# Designing a minibinder against an archaeal EF-Tu-type domain

The chosen site on this archaeal elongation factor Tu-type domain-containing protein posed a problem of mixed chemistry. Hydrophobic side chains lay among arginines and acidic residues, on a surface built from both strands and loops. A binder had to cover the nonpolar parts without burying nearby charges that had no partner.

Target sequence: MVYPGRLLYLKDHTFRAKGPAIVGMRVVAGRVHIGQRIMKLDGTPVGQIKSLRTRDSEDVKQGVEGDELAVAVRGPTVGRHIEELDEFYVDVPESHAKRLKNIELDSKEQEILDELIKLHRKENHFWGR

Starting binder sequence: SDYIDGMNAAQLRVEADRLEANVQRAEASGEFTDEEVDELLKEFIRVKFRYLKVKAQEEAANQ

Predicted complex (target, then binder):
């Protein structure tokens, strides 16, 4: 199950600009997992999370609210596609978004999910129904 | 046991810059495996995270 998440690209936290891009992010709400795709808050696709590493460069599979992680993302280039202080949503797949409507999410997760549905419905009126 | 323990922000910045340059040289040379480059990168990330943490602590202490 892919749960909602919101990430902040922290100031001064650029470790690698591309191939993959590796940047420091805070999980500001929800959660994030390796293999997930992320998008900008306007719905623009960014790329796929390839790895999450702690401050001590230990590989982890998941980040939760309050964590600060080195996030490796395949797809973007820093300075072209993403910049410091950009925020991102975990792009919840449509099938998972439908299932999440039937369970209780915390208020921050629910806000993210509502926004994801709104963004995707700009292109597909029935998305997540 | 960790050689960066006790370094201040200025010392950590110098070390982080050195490690970043080593990653860049290793990639540019073509003489390192992906795994070897990743080990250099891990060390750079670790030291840069420490630098950013210690820098923030020093700035807070000077307010």
């Amino acid at each position: 199950m892919v749960y909602p998440g919101r990430l902040l690209y922290l100031k001064d936290h650029t470790f690698r600009a591309k191939g993959p891009a590796i940047v420091g992010m805070r999980v500001v709400a929800g959660r994030v997992h390796i293999g997930q795709r992320i998008m900008k808050l306007d719905g623009t696709p960014v790329g796929q999370i390839k790895s999450l590493r702690t401050r001590d460069s230990e590989d982890v599979k998941q980040g939760v609210e309050g964590d600060e992680l080195a996030v490796a993302v395949r797809g973007p280039t820093v300075g072209r596609h993403i910049e410091e202080l950009d925020e991102f949503y975990v792009d919840v797949p449509e099938s998972h978004a439908k299932r999440l409507k039937n369970i209780e999410l915390d208020s921050k997760e629910q806000e993210i999910l509502d926004e994801l549905i709104k963004l995707h419905r700009k292109e597909n009126h029935f998305w997540g129904r | 046991s960790d050689y960066i323990d006790g370094m201040n922000a200025a010392q950590l910045r110098v070390e982080a810059d050195r490690l970043e340059a080593n990653v860049q040289r290793a990639e540019a040379s073509g003489e390192f495996t992906d795994e070897e480059v990743d080990e250099l990168l891990k060390e750079f990330i670790r030291v840069k995270f420490r630098y950013l943490k210690v820098k923030a602590q020093e700035e807070a202490a000077n307010q």

All structures and outcomes described here came from calculation and interface scoring, with no experimental measurement.

The 63-residue binder presented mainly its second helix to the target. Along that helix, L41, F44, I45, K48, F49 and L52 faced a patch that included the target's H13, F15, I22, L69 and A70. Around it, the binder's E27, D38 and K55 formed salt bridges with the target's R16, R53 and D12, respectively. All mutations below were in the binder. Each mutant was made from and compared with the reference, the best design up to that point, which was initially the starting sequence.

## D38E and L52Y

The pair D38E and L52Y was predicted to destabilize the complex severely. In the reference, D38 paired with the target's R53, and L52 rested against the target's D12 and H13, toward opposite ends of helix 2. Glutamate kept the charge on a longer arm, while tyrosine added a bulky ring and a hydroxyl. The mutant could not be placed reliably on the target, so neither new contacts nor individual blame could be assigned.

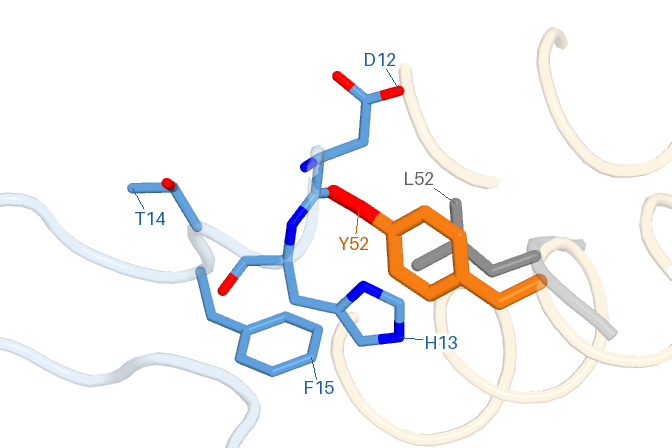
L52Y beside target residues D12, H13, T14 and F15, with the old side chain in gray, the new one in orange and the target's residues in blue. Here and below, any dashes link polar atoms that lie close in one sampled model; the discussion ignores those that don't recur across predictions.

## L41F, F44M, F49M and L52I

Combining L41F, F44M, F49M and L52I gave a mutant that was far inferior by the score. Methionine 49 retained the target's F15 and R55 and made a backbone hydrogen bond to R55, but gave up H13, L69 and A70. Methionine 44 only grazed the target's F15, F41 shifted from the target's I22 to R16, and I52 lost D12. A new salt bridge from the binder's R50 to the target's D56 did not compensate. Trading two flat rings for flexible chains probably left the hydrophobic patch poorly covered.

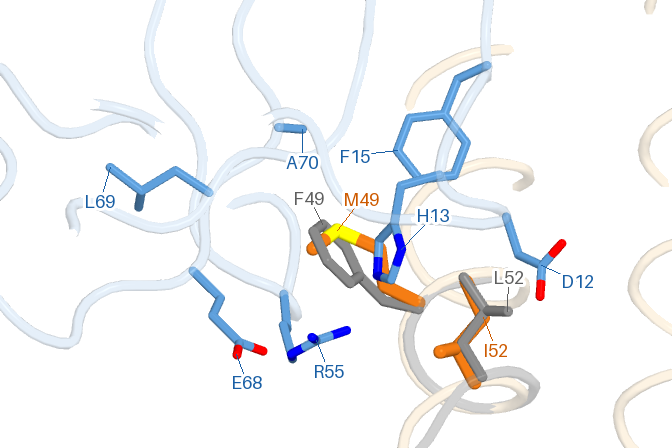
F49M and L52I, with target residues including H13, F15, R55, L69 and A70.

## I45M

With I45M alone, the binder was much less likely to bind, by the model. Isoleucine 45, in the middle of helix 2, had contacted the target's F15 and A70, and the mutant had no dependable docked arrangement. Because methionine is also hydrophobic, the result suggested that the compact, branched shape of isoleucine mattered here.

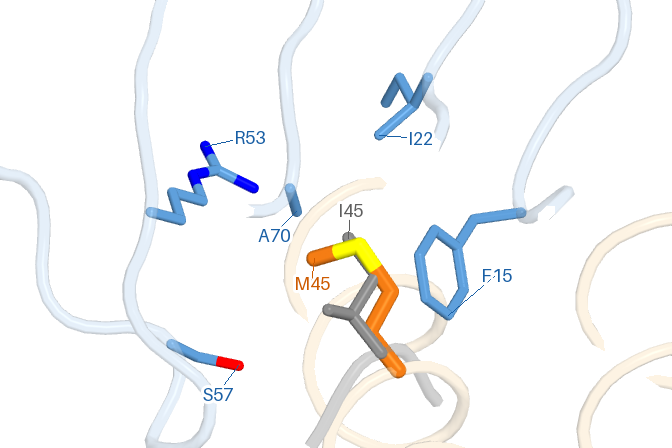
I45M among target residues F15, I22, R53, S57 and A70.

## E27W, K42D, R46Y and F49L

The set E27W, K42D, R46Y and F49L scored far below the reference. K42D replaced a like-charge approach to the target's R53 with a salt bridge, but the binder's D38 lost its own bridge to that arginine. Tryptophan 27 lay against the target's R16 without glutamate's charge pairing, Y46 left the target's D56 and only brushed S57, and L49 kept just F15 and R55 of the target. The new ion pair apparently could not offset these losses.

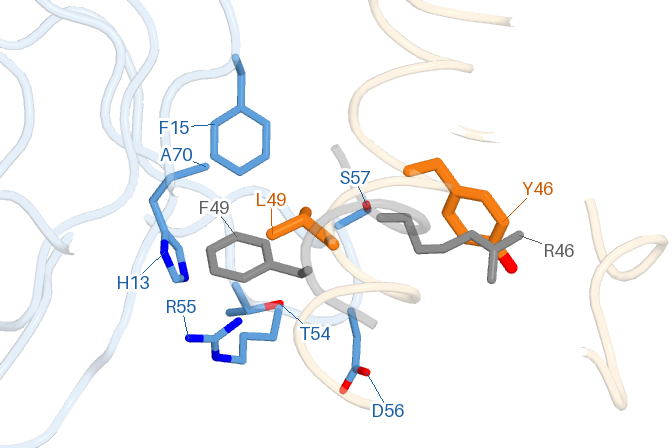
F49L and R46Y, with target residues including F15, R55, D56 and S57.

## E27D, R46D, K48E and F49I

Together, E27D, R46D, K48E and F49I were predicted to be strongly destabilizing. No credible complex emerged, leaving only the old contacts to interpret. Arginine 46 had lain against the target's D56, and K48 had hydrogen-bonded to the backbone of the target's T14. Acids at these positions could have repelled the first partner and failed to donate a hydrogen bond to the second, while isoleucine removed the broad ring at 49.

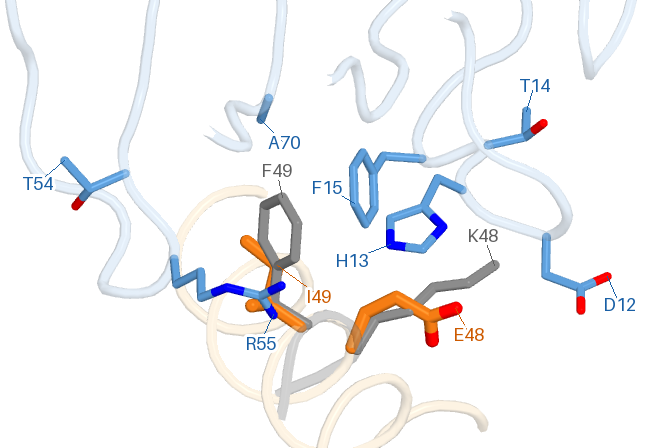
F49I and K48E laid onto the earlier design's pose, near target residues including T14, F15, R55 and A70.

## E27L, L41V, K48E and L52A

The model rated the mutant carrying E27L, L41V, K48E and L52A far less likely to bind. Leucine could not maintain the salt bridge to the target's R16, and glutamate could not replace lysine as a donor to the target's T14. Valine and alanine shortened side chains that had reached the target's I22 and its D12–H13 loop. These were plausible costs, but the binding geometry was too uncertain to confirm them.

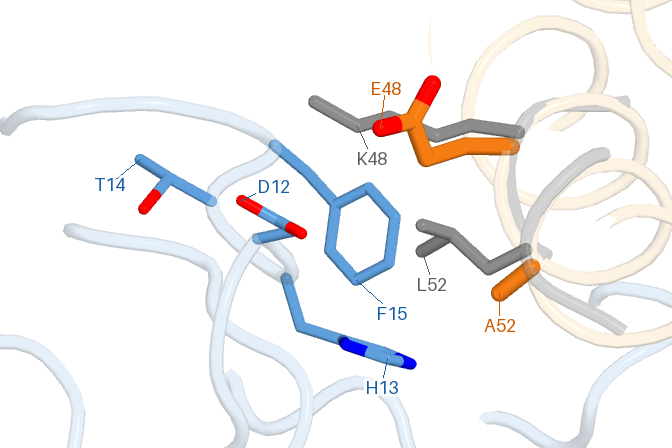
K48E and L52A laid onto the earlier design's pose, beside target residues D12, H13, T14 and F15.

## R46S

The single mutation R46S was markedly inferior by the score. Serine formed a hydrogen bond with the target's S57, but the arginine's contact with the target's D56 disappeared. Farther along the helix, the binder's D38 and L41 lost their hold on the target's R53 and I22. A long, positive side chain beside that acidic loop residue may have helped seat the whole helix.

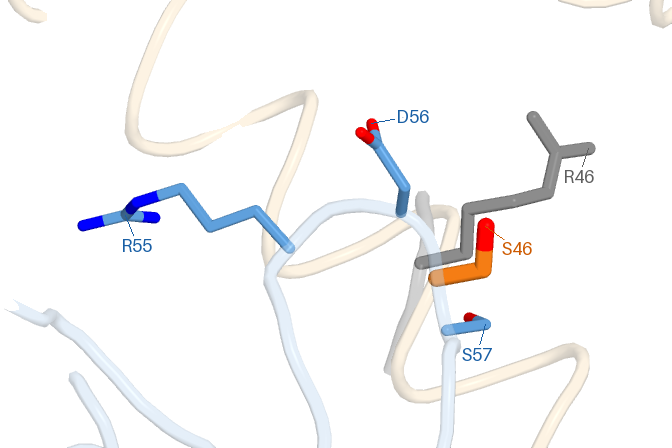
R46S next to target residues R55, D56 and S57.

## D38K and L52F

D38K with L52F greatly destabilized the predicted complex. Lysine 38 hardly reached the target's R53, where aspartate had formed a salt bridge, whereas F52 retained leucine's contacts with the target's D12 and H13. The charge reversal was the more evident explanation, although a poorer fit of the ring could not be excluded.

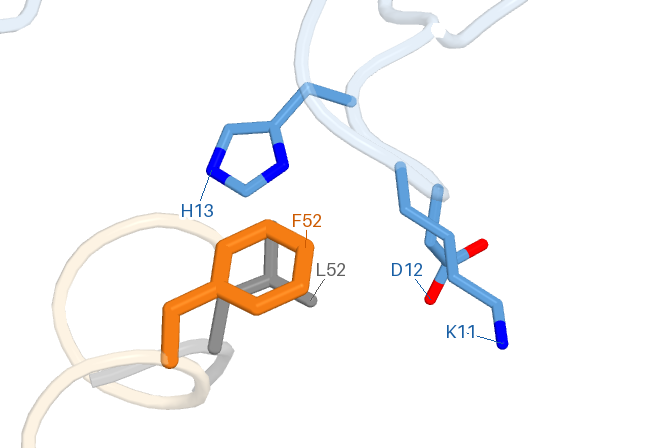
L52F beside target residues K11, D12 and H13.

## V23I

V23I produced a binder that was superior by the score, and it became the reference. Neither valine nor isoleucine at this helix 1 position touched the target consistently, so the contacts did not explain the gain. The extra carbon may have improved packing within the binder.

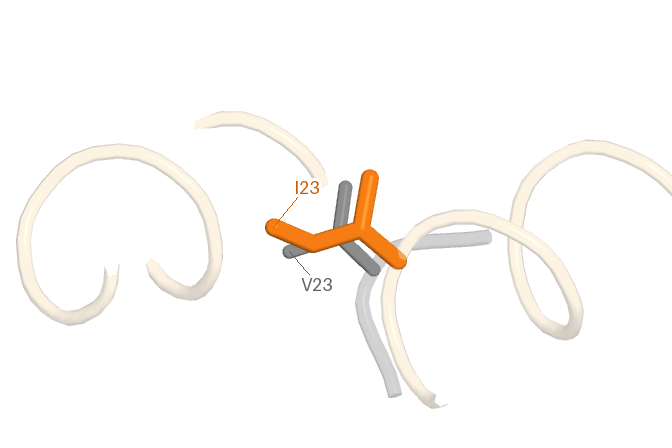
V23I, with no target residue close enough to be drawn.

## K42M and L52Y

Introducing K42M and L52Y made binding much less likely, by the model. Lysine 42 had lain against the target's R53 and S57, with a backbone hydrogen bond to S57. Methionine removed a positive charge from beside that arginine, yet the mutant found no well-defined position on the target. Tyrosine 52 had now appeared in two such mutants, which made it suspect without isolating its effect.

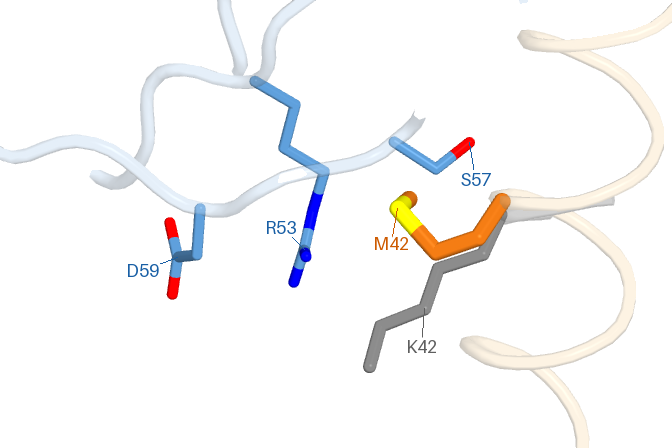
K42M near target residues R53, S57 and D59.

## S29T and R46K

S29T together with R46K was predicted to stabilize the complex, and both joined V23I in the reference. Lysine 46 preserved the contact with the target's D56, while position 29 in helix 1 had no persistent target partner before or after. Unlike serine, lysine kept length and positive charge at 46, which could explain why it was tolerated. The essentially unchanged contacts did not reveal which mutation supplied the gain.

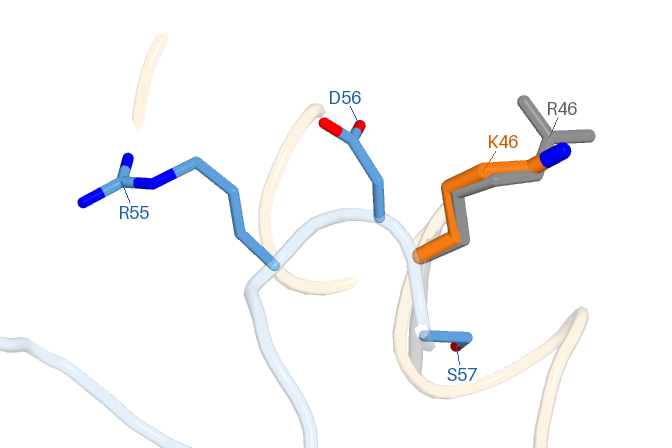
R46K next to target residues R55, D56 and S57.

## E27W, K42S, I45N and K46Y

The mutant with E27W, K42S, I45N and K46Y fell far short of the reference by the score. It lacked a trustworthy binding mode. Asparagine put a polar amide where isoleucine had met the target's F15 and A70, and the other mutations removed charged side chains facing the target's R16, R53 and D56. Burying that amide was probably costly, though any of the four could have contributed.

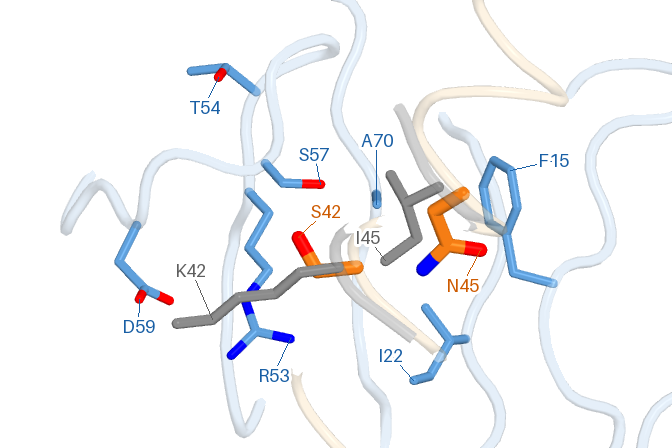
I45N and K42S laid onto the earlier design's pose, near target residues including F15, R53, S57 and A70.

## E27D and I45F

A large predicted destabilization followed E27D and I45F. Aspartate 27 kept the salt bridge to the target's R16, and F45 added the target's T54 and R55 to its contacts with F15 and A70. However, the binder's K46 lost the target's D56, and its K48 exchanged the T14 backbone hydrogen bond for a salt bridge with the target's D12. The larger ring may have displaced the helix, consistent with the shape requirement suggested by I45M.

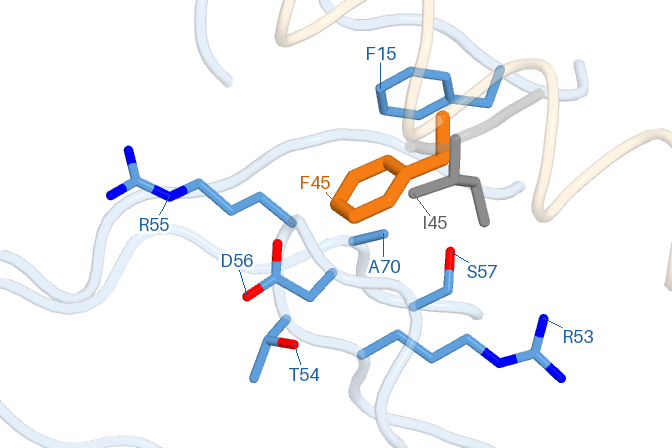
I45F among target residues including F15, T54, R55 and A70.

## F44M

On its own, F44M was inferior by the score, though less drastically than the earlier rejected mutants. Methionine still contacted the target's F15, and the binder's L41 now reached it too. The binder's K48 gained hydrogen bonds in the target's D12–H13 loop, while L52 lost D12. A rigid aromatic ring seemed to suit the target's phenylalanine better than a flexible chain did.

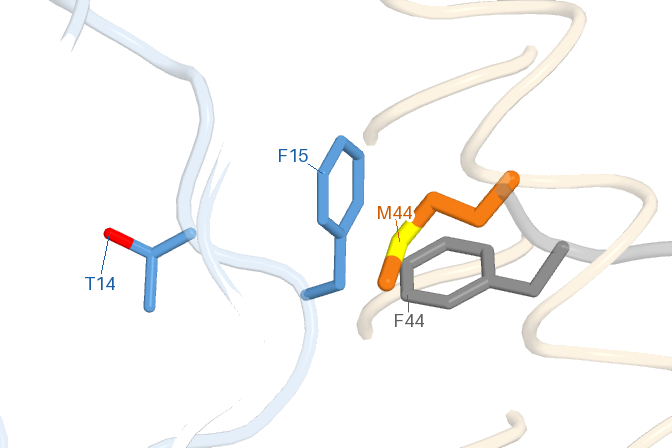
F44M beside target residues T14 and F15.

## E27L, D38A, K48D and F49Y

With E27L, D38A, K48D and F49Y, the predicted chance of binding dropped sharply. The mutations removed the acids paired with the target's R16 and R53, replaced the donor to its T14 backbone, and added a hydroxyl to the ring facing its L69 and A70. The model did not settle on a complex, and with so much else changed, the result said little about tyrosine itself.

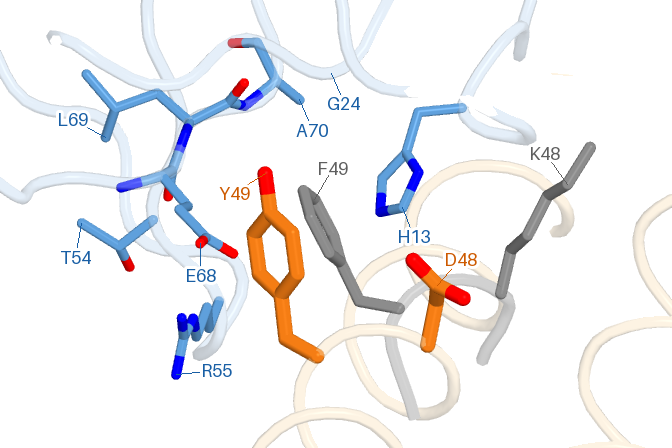
F49Y and K48D, with target residues including H13, R55, E68, L69 and A70.

## V14E, E27D, F49W and K53E

The combination V14E, E27D, F49W and K53E was more likely to bind, by the model, and all four were carried into the reference. Tryptophan 49 kept every partner of the phenylalanine, extended to the target's G24 and E68, and hydrogen-bonded to the target's H13. The binder's K53 had only skimmed the target's R55, whereas E53 lay against it and formed a salt bridge. Aspartate 27 maintained the bridge to the target's R16, and position 14 stayed out of regular contact. The larger ring and the complementary charge were the likeliest sources of the gain, but neither was tested alone.

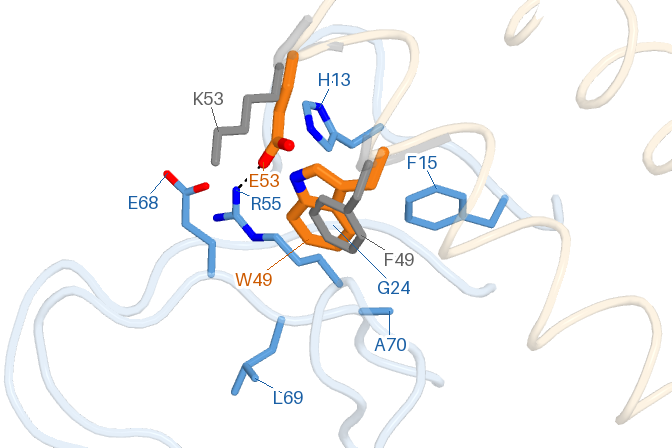
F49W and K53E, with target residues including H13, F15, G24, R55 and E68.

## K48R, W49F, R50E and L52I

K48R, W49F, R50E and L52I jointly gave a far inferior score. Phenylalanine 49 lost the hydrogen bond to the target's H13 and the contacts with its G24, L69 and A70. Arginine 48 bonded to the backbone of the target's D12 in place of T14, while I52 kept leucine's partners. Glutamate 50, replacing an arginine that had scarcely met the target's D56, bridged to the target's R55, but the binder's E53 no longer lay against that residue. The losses around position 49 supported the value of tryptophan without proving it.

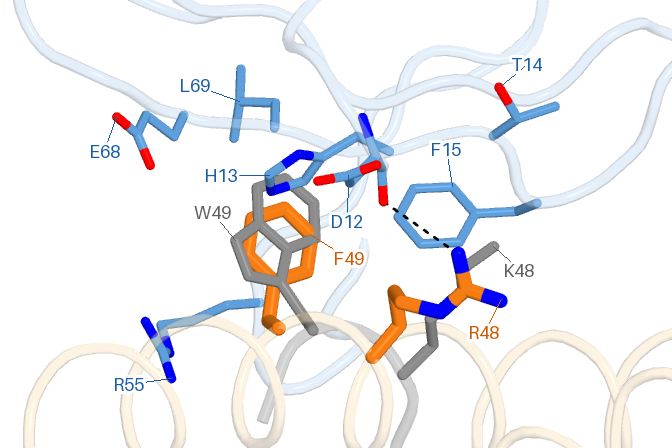
W49F and K48R, with target residues including D12, H13, T14, F15 and R55.

## The final design

The best design carried V14E, V23I, E27D, S29T, R46K, F49W and K53E. It was far superior to the start by the score, and its interface was predicted with confidence.

Final binder sequence: SDYIDGMNAAQLREEADRLEANIQRADATGEFTDEEVDELLKEFIKVKWRYLEVKAQEEAANQ

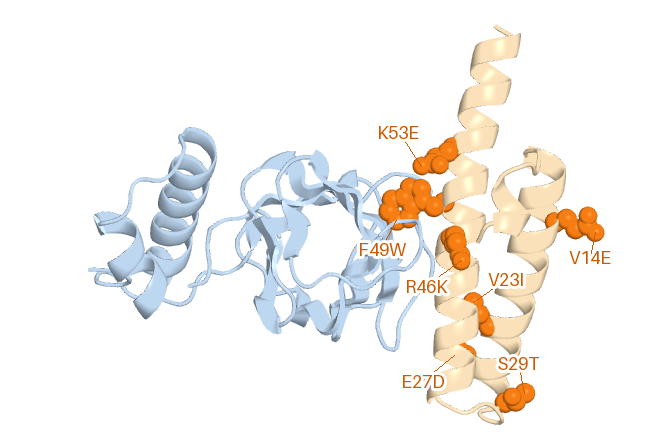
The whole final complex, with the target in pale blue, the binder in pale orange and the side chains that differ from the start as orange spheres.

## What the target wants from a binder

The predictions favored a closely fitted hydrophobic face on helix 2, centered on the target's F15. Its core was an aromatic ring at binder position 44, a branched isoleucine at 45, and a large ring at 49, where the best design used tryptophan to span the target's H13, F15, G24, R55, E68, L69 and A70. Leucines at 41 and 52 covered the edges, at the target's I22 and D12–H13 loop, although their replacements were tested only in combination.

Around that core, the model favored acids at binder positions 27, 38 and 53, facing the target's R16, R53 and R55. It also favored a long, positive side chain at 46 beside the target's D56, and a lysine at 48 bonded to the target's T14 backbone. Lysine 42 remained in the best design despite its proximity to the target's R53, and the gain from V23I suggested that positions away from the interface deserved attention too.

The predictions argued most directly against methionine at 44 or 45 and serine at 46. Mutants with smaller, nonaromatic residues at 49, acids at 48, tyrosine at 52, or no acid at 27 or 38 also fared poorly, always alongside other mutations. A new salt bridge or hydrogen bond was not enough on its own, and the favored designs preserved the existing hydrophobic fit.